Substitutions in a minibinder against a Flavobacteriaceae DUF2141 protein

The starting design was a 64-residue minibinder with three helices, set against a DUF2141 domain-containing protein from Flavobacteriaceae. All structures and binding effects described here were computed, and none was measured.

Target sequence: MKNQVFILMLILGCGFVKAQETEGATIKMEITNIENAEGQMLIGLYDSEGNWLNKTFKGIFGKIKNGRCTAEFNNVSDGTYAISVFHDENNNGELDTNFMGIPKEDTGASNNAPANFGPPEWEDAKFEVKGKTIKQTIKL

Starting design: RKKYYYYYYYYYYLLLLLLLNGGSEEIKKPLEEFQEKFKRFKNAFSKENFAEAQKKNEEEQKQQ

The two are predicted to dock like this:
Amino acid sequence: MKNQVFILMLILGCGFVKAQETEGATIKMEITNIENAEGQMLIGLYDSEGNWLNKTFKGIFGKIKNGRCTAEFNNVSDGTYAISVFHDENNNGELDTNFMGIPKEDTGASNNAPANFGPPEWEDAKFEVKGKTIKQTIKL
Amino acid sequence: RKKYYYYYYYYYYLLLLLLLNGGSEEIKKPLEEFQEKFKRFKNAFSKENFAEAQKKNEEEQKQQ
Repeated sequence: MKNQVFILMLILGCGFVKAQETEGATIKMEITNIENAEGQMLIGLYDSEGNWLNKTFKGIFGKIKNGRCTAEFNNVSDGTYAISVFHDENNNGELDTNFMGIPKEDTGASNNAPANFGPPEWEDAKFEVKGKTIKQTIKL
Repeated sequence: RKKYYYYYYYYYYLLLLLLLNGGSEEIKKPLEEFQEKFKRFKNAFSKENFAEAQKKNEEEQKQQ
């Protein structure tokens, strides 16, 4: 009788100590075909069409190793997202462009969305996050 | 990969068409859309905006 009461109290007490896990998804990224190891990768996560390539929701400075960069966004709520990346070769923390605004650095996007006549479109780059780990491989 | 060369030639092509057609609206609109898309792209990855987004990500990763 006393043992059963102690077990119940211990279970309740342990529950209060354990962190409340509102599990967001993890977005794992592998960026490949990076031309050289100079500088870093800037990796931007976008949380809506309106913010696509306008306002970055979360960002990562990724290290380059052996022509690859890996990174992840943790605790991502359910929703529709897209990713844009670029190779910041001079390590200045921003996208370099010529005087006309055309990027001078290699870029990539989720789903390997094409960028033939301008930056990739949201509709090509978007993907769904629904509480499970997602993997995006992006080829520069 | 180095797609900016392609963008560069495409941009000059549109400018040439604009000059040859006396500022035709059919050429101005695609050119303005092209310019605006890259302006937004540069802004999303400006030093100030991206640093803010990166700090936001770091803060959330430290919370376990």

The tyrosines of helix 1 lay along the target loops carrying Met100, Ile102 and Ala115 to Gly118. Helix 2 placed Phe38 and Phe41 against target Pro103 and Pro119, and Phe45 against the strand residues Leu42, Ser84 and Phe86. Helix 3 followed the target strand from Phe57 to Phe61, ending in a salt bridge from binder Glu60 to target Lys58.

Trial 1. Y6G+Y12F+F41Q raised computed binding over the starting design and became the running best. Binder Gln41 kept the backbone hydrogen bond to target Leu53 but lost most of the old ring's packing, and Gly6 largely left target Asn116. Binder Phe12 reached target Met100, while Tyr4 gained hydrogen bonds to the target backbone at Glu105 and Thr107. These new contacts may have outweighed the losses, but no single substitution could be credited.

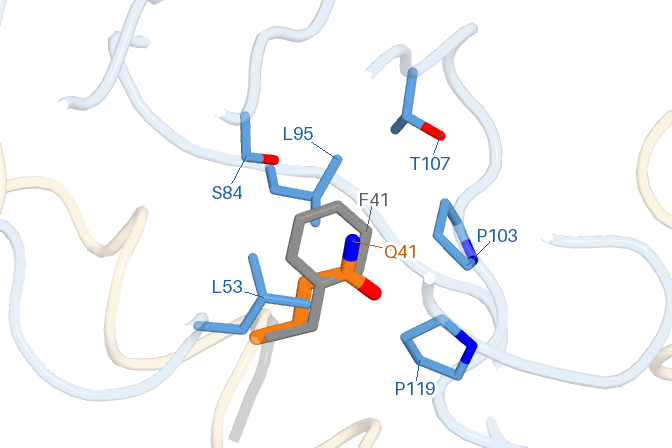
F41Q near target Leu53, Leu95, Pro103 and Pro119, with the old side chain gray, the new one orange and target residues blue. These views use one predicted model apiece and draw its polar contacts as dashes; the text goes by what most predictions agree on, which may be fewer bonds.

Trial 2. With F50M+Q54V, computed binding went up sharply, and both were carried forward. In helix 3, Met50 touched less of the target than the phenylalanine had, retaining Leu42 and Phe61. Binder Val54 added target Ile60 to the existing contacts with Gly59 and Phe61. A flexible methionine beside a compact nonpolar valine may have fitted this hydrophobic strand surface better.

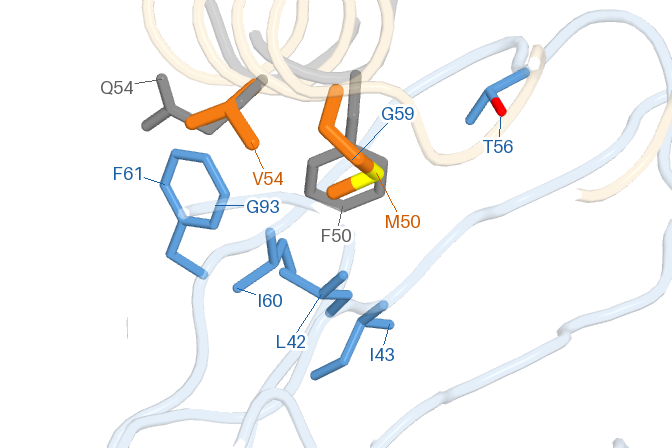
F50M+Q54V beside target Leu42, Gly59, Ile60 and Phe61.

Trial 3. Y7F+F38K+A51G brought computed binding down steeply and was discarded. Lacking the hydroxyl, binder Phe7 lost the hydrogen bond to the target's Gly118 backbone. Binder Lys38 bonded to the backbone of target Met100 but left Ile102, Pro103 and Pro119, a nonpolar patch probably ill suited to a charge. Binder position 51 had little contact to lose.

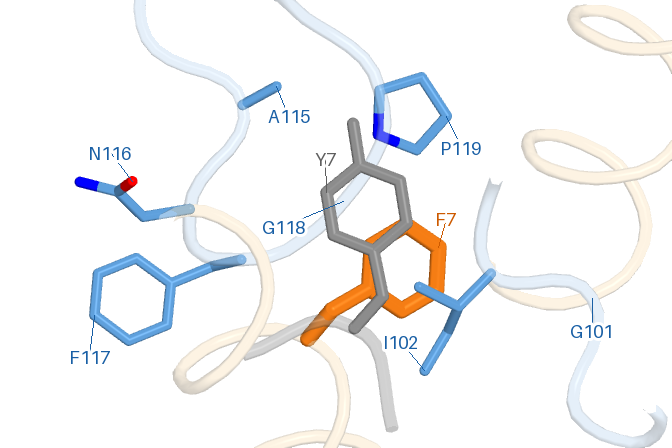
Y7F among target Ile102, Phe117, Gly118 and Pro119.

Trial 4. Computed binding fell far below the running best with K42S+F45L+E60Q. Binder Leu45 still reached target Ser84 and Phe86 but lost Leu42, Tyr46 and Leu95, suggesting that it underfilled the site. Binder Ser42 no longer rested on target Thr97, and the neutral Gln60 gave up the salt bridge to target Lys58. Any of these losses could have contributed.

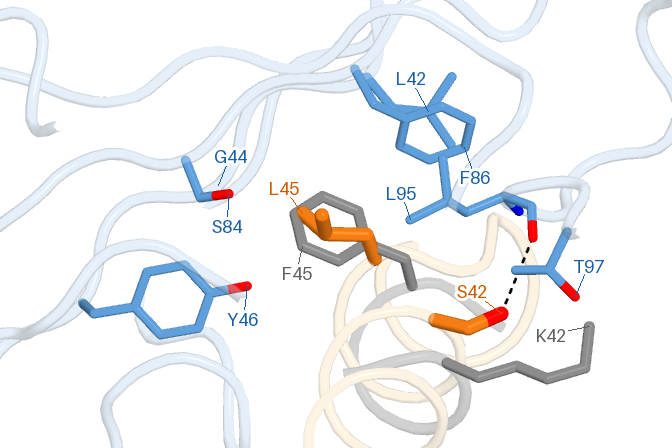
F45L+K42S near target Leu42, Tyr46, Phe86, Leu95 and Thr97.

Trial 5. Q41E+V54A left computed binding about level and was not adopted. Binder Glu41 preserved the backbone bond to target Leu53 and the contact with Phe86, while Ala54 kept only target Phe61. A charge at 41 and a smaller nonpolar residue at 54 thus seemed tolerable, at least together.

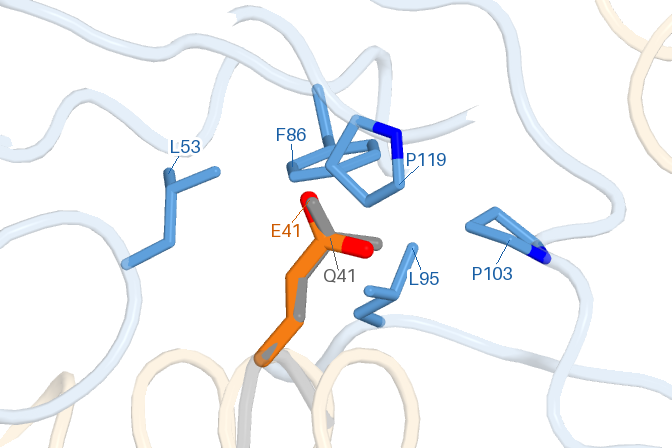
Q41E near target Leu53, Phe86 and Leu95.

Trial 6. R1T+F38V+M50Y made little difference to computed binding, so the running best stood. Binder Tyr50 spread further across the strands and hydrogen-bonded to the target backbone at Ile43 and Ile60. Binder Val38 kept target Gly101 and Pro119 but lost Ile102 and Pro103, and Thr1 replaced salt bridges with a hydrogen bond to target Asp106. Gains and losses may have cancelled.

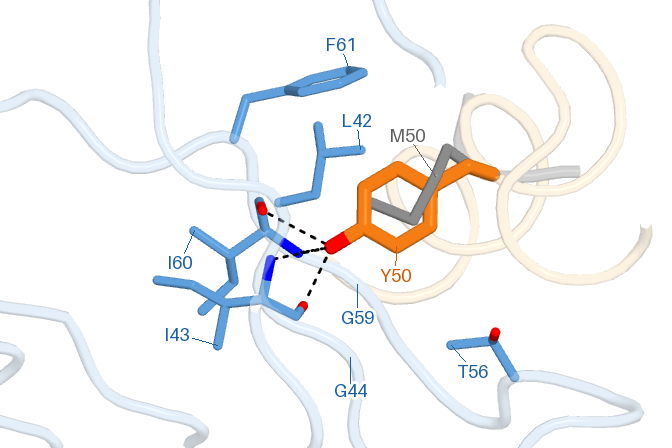
M50Y against target Leu42, Ile43, Ile60 and Phe61.

Trial 7. Y8F+K37E caused a large drop in computed binding and was set aside. Binder Phe8 lost both the hydrogen bond to target Asn98 and the packing against Ile102. In helix 2, Glu37 put a negative charge where lysine had paired with target Glu121, plausibly turning attraction into repulsion. The two effects could not be separated.

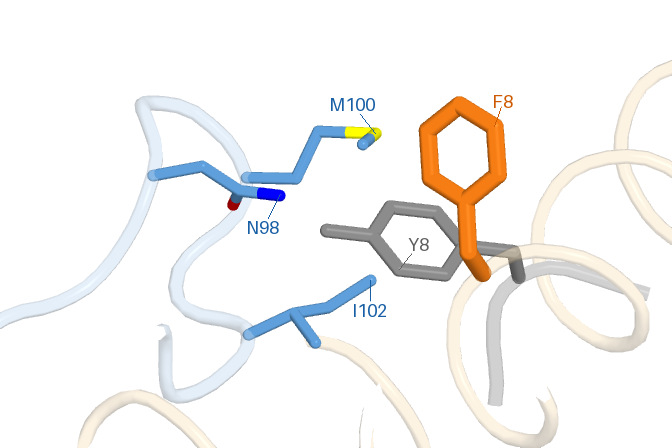
Y8F beside target Asn98, Met100 and Ile102.

Trial 8. After F12V+R40L+F45W, computed binding went down markedly, and none was kept. Binder Val12 lost target Met100, and Leu40 only grazed target Asn54. Binder Trp45, however, retained the phenylalanine's partners, added target Ile43 and Gly44, and hydrogen-bonded to Tyr46. The larger ring may have crowded the site, but the contacts alone did not explain so large a fall.

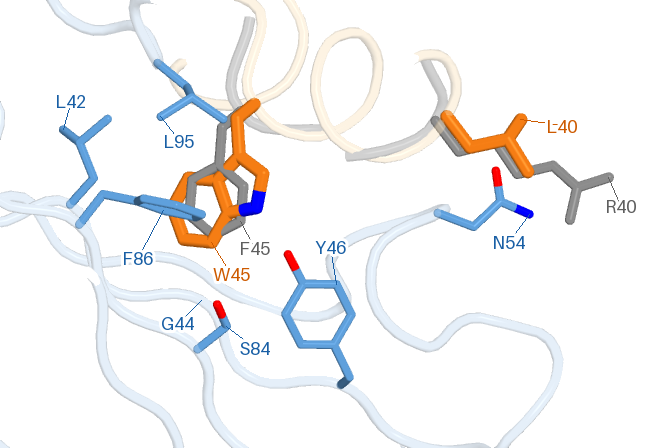
F45W+R40L near target Leu42, Tyr46, Asn54, Phe86 and Leu95.

Trial 9. Y7A+Y8N+Q41N lowered computed binding and was dropped. Binder Ala7 touched only target Ile102, losing the tyrosine's hold on the loop from Ala115 to Pro119, which was probably the main cost. Binder Asn8 still bonded to target Asn98 but left Met100. Binder Asn41 kept its backbone bond to target Leu53 while losing Phe86 and Leu95.

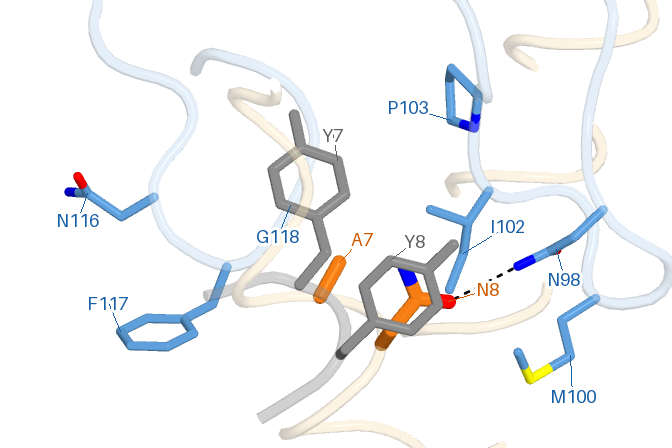
Y7A+Y8N near target Asn98, Met100, Ile102, Phe117 and Gly118.

Trial 10. F34Y+M50D+V54S sent computed binding far down, leaving the running best in place. Binder Asp50 lost target Leu42, and Ser54 had no lasting target contact. Binder Tyr34 traded packing on target Gly118 for a hydrogen bond to the Phe117 backbone. Polar groups facing the hydrophobic strands likely gave up water without adequate compensation.

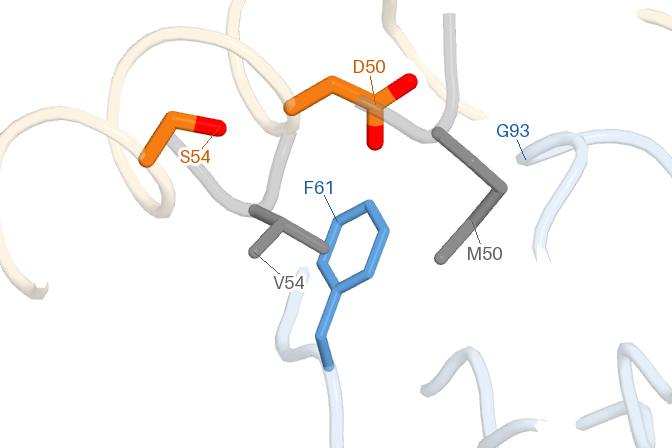
M50D+V54S near target Phe61 and Gly93, with the old binder superimposed on the new pose.

Trial 11. Computed binding held roughly steady with Y10L+N57Q, which was not carried forward. Binder Leu10 settled against target Phe117, which the tyrosine had only brushed. Binder Gln57, a slightly longer amide, met target Lys58 and Phe73 just as asparagine had.

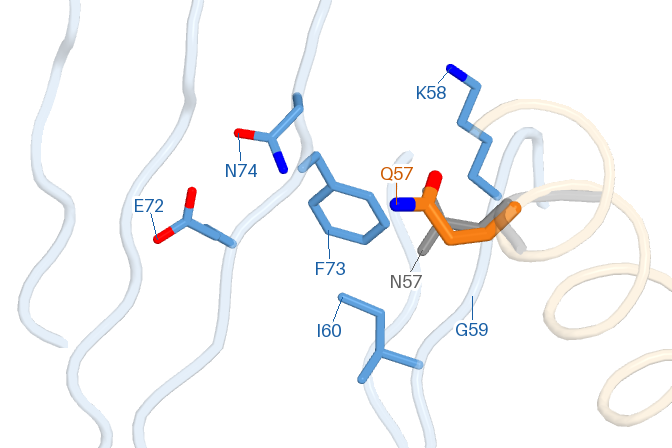
N57Q beside target Lys58 and Phe73.

Trial 12. M50Q+V54T reduced computed binding greatly and was rejected. Binder Gln50 lost target Phe61, and Thr54 lost target Ile60. Both resembled their predecessors in size, so polarity was the likelier cause, in agreement with trial 10.

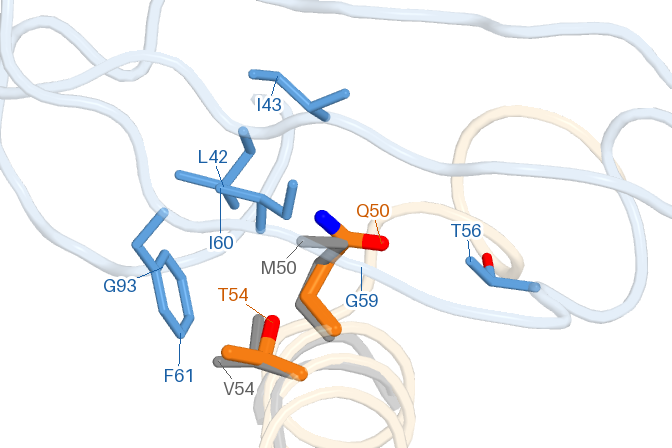
M50Q+V54T near target Leu42, Ile60 and Phe61.

Trial 13. Computed binding went up with R1S+F38L, and this design became the running best. Binder Ser1 hydrogen-bonded to target Asp106 in place of arginine's salt bridges. Binder Leu38 kept target Gly101 and Pro119 but released Ile102 and Pro103, while binder Tyr7 gained target Pro103 and Gln41 gained Pro119. The smaller residue may have let its neighbors settle, although similar substitutions in trial 6, made alongside M50Y, had brought no gain.

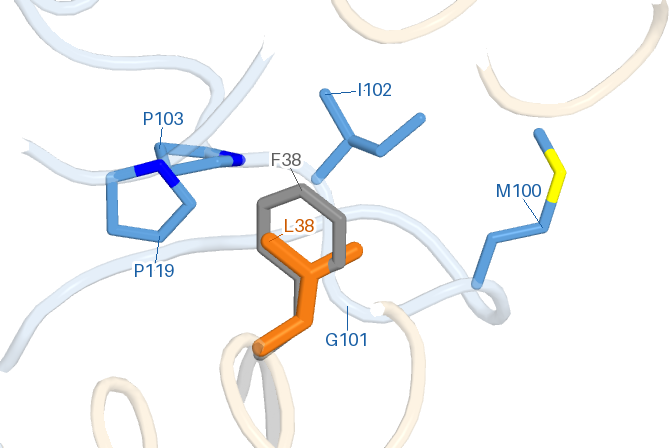
F38L beside target Gly101, Ile102, Pro103 and Pro119.

Trial 14. F34L+F45Y had no clear effect on computed binding and was not retained. Binder Tyr45 preserved the phenylalanine's packing and added hydrogen bonds to target Tyr46 and the backbone of Gly44 and Ser84. Binder Leu34 only skimmed the target loop at Gly118. The site at 45 apparently accepted a hydroxyl when it had bonding partners.

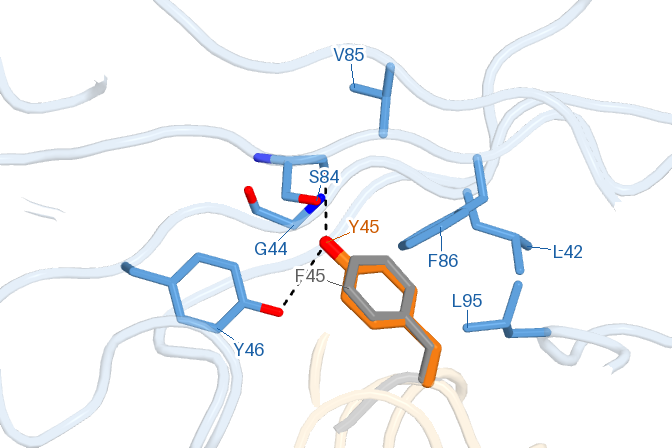
F45Y among target Gly44, Tyr46, Ser84, Phe86 and Leu95.

Trial 15. With S1D+A44S, computed binding stayed about the same, and the running best was kept. Binder Asp1 lost the hydrogen bond to target Asp106, as might be expected of two acids. Binder Ser44 remained against target Asn54 and gained bonds to Tyr46 and Thr56, possibly offsetting that loss.

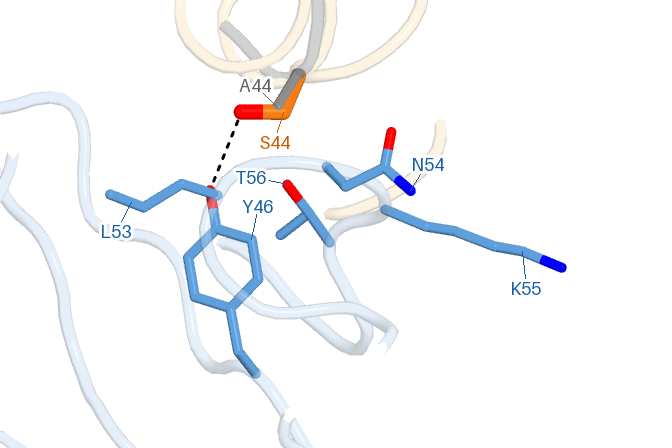
A44S near target Tyr46, Asn54 and Thr56.

Trial 16. Y7N+Y10M+F34M took computed binding down and was discarded. Binder Asn7 made a backbone hydrogen bond to target Phe117 but lost the ring's packing and the bond to Gly118. Nearby, binder Tyr8 lost target Asn98 and Met100. Binder Met10 and Met34 rested on target Phe117 and Gly118, respectively, so position 7 seemed the likeliest cause.

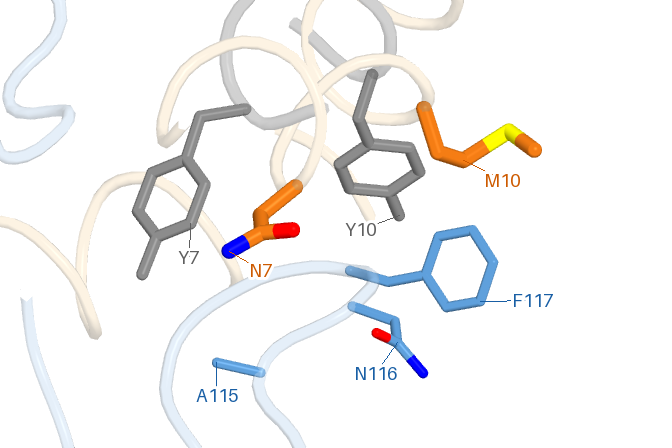
Y7N+Y10M near target Ala115, Asn116 and Phe117, with the old binder superimposed on the new pose.

Trial 17. Computed binding declined with Y7L+A53S, and neither was adopted. Binder Ser53 reproduced alanine's contacts with target Thr56, Lys58 and Gly59. Binder Leu7 reached only target Ile102 and Gly118 and lacked the hydrogen bond, suggesting that a nonpolar side chain alone could not replace tyrosine.

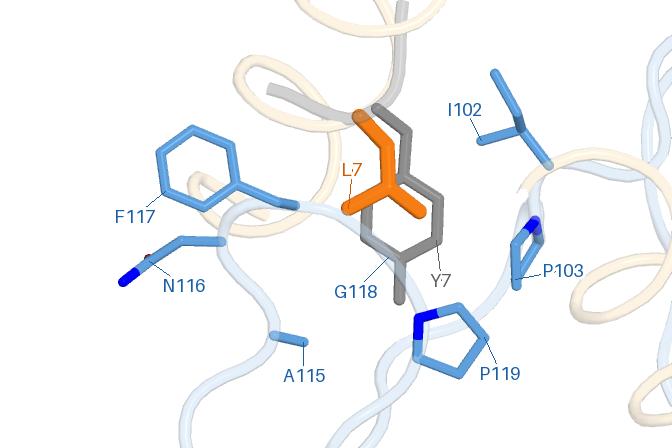
Y7L near target Ile102, Pro103, Gly118 and Pro119.

The best design overall came from trial 13 and carried R1S+Y6G+Y12F+F38L+F41Q+F50M+Q54V. Its computed binding was far above that of the starting design, and its interface was predicted with confidence.

Final design: SKKYYGYYYYYFYLLLLLLLNGGSEEIKKPLEEFQEKLKRQKNAFSKENMAEAVKKNEEEQKQQ

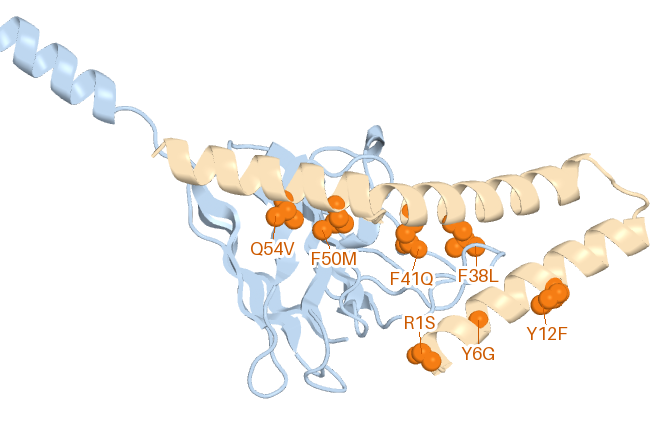
The final complex, with the target pale blue, the binder pale orange and side chains that differ from the start shown as orange spheres.

Because substitutions always came in groups, the preferences of individual positions remained inferences. In helix 1, the predictions favored tyrosine at 7, its ring between target Ile102 and the Asn116 to Pro119 loop and its hydroxyl bonded to the Gly118 backbone. Every design that replaced it fared worse. They also favored keeping Tyr8 against target Asn98, Met100 and Ile102.

In helix 2, the predictions favored phenylalanine or tyrosine at 45, against target Leu42, Tyr46, Phe86 and Leu95, and a nonpolar residue such as leucine at 38, beside target Pro119. Position 41 did not need a ring. In helix 3, they favored methionine at 50, with tyrosine tolerated, and a small nonpolar residue such as valine at 54, covering target Leu42, Ile60 and Phe61. The salt bridges from binder Lys37 to target Glu121 and from binder Glu60 to target Lys58 appeared worth keeping.

The predictions argued against small polar or charged residues and glutamine in the 50 and 54 pair, lysine at 38, an acid at 37, and leucine or tryptophan at 45. Additional hydrogen bonds alone did not reliably raise computed binding.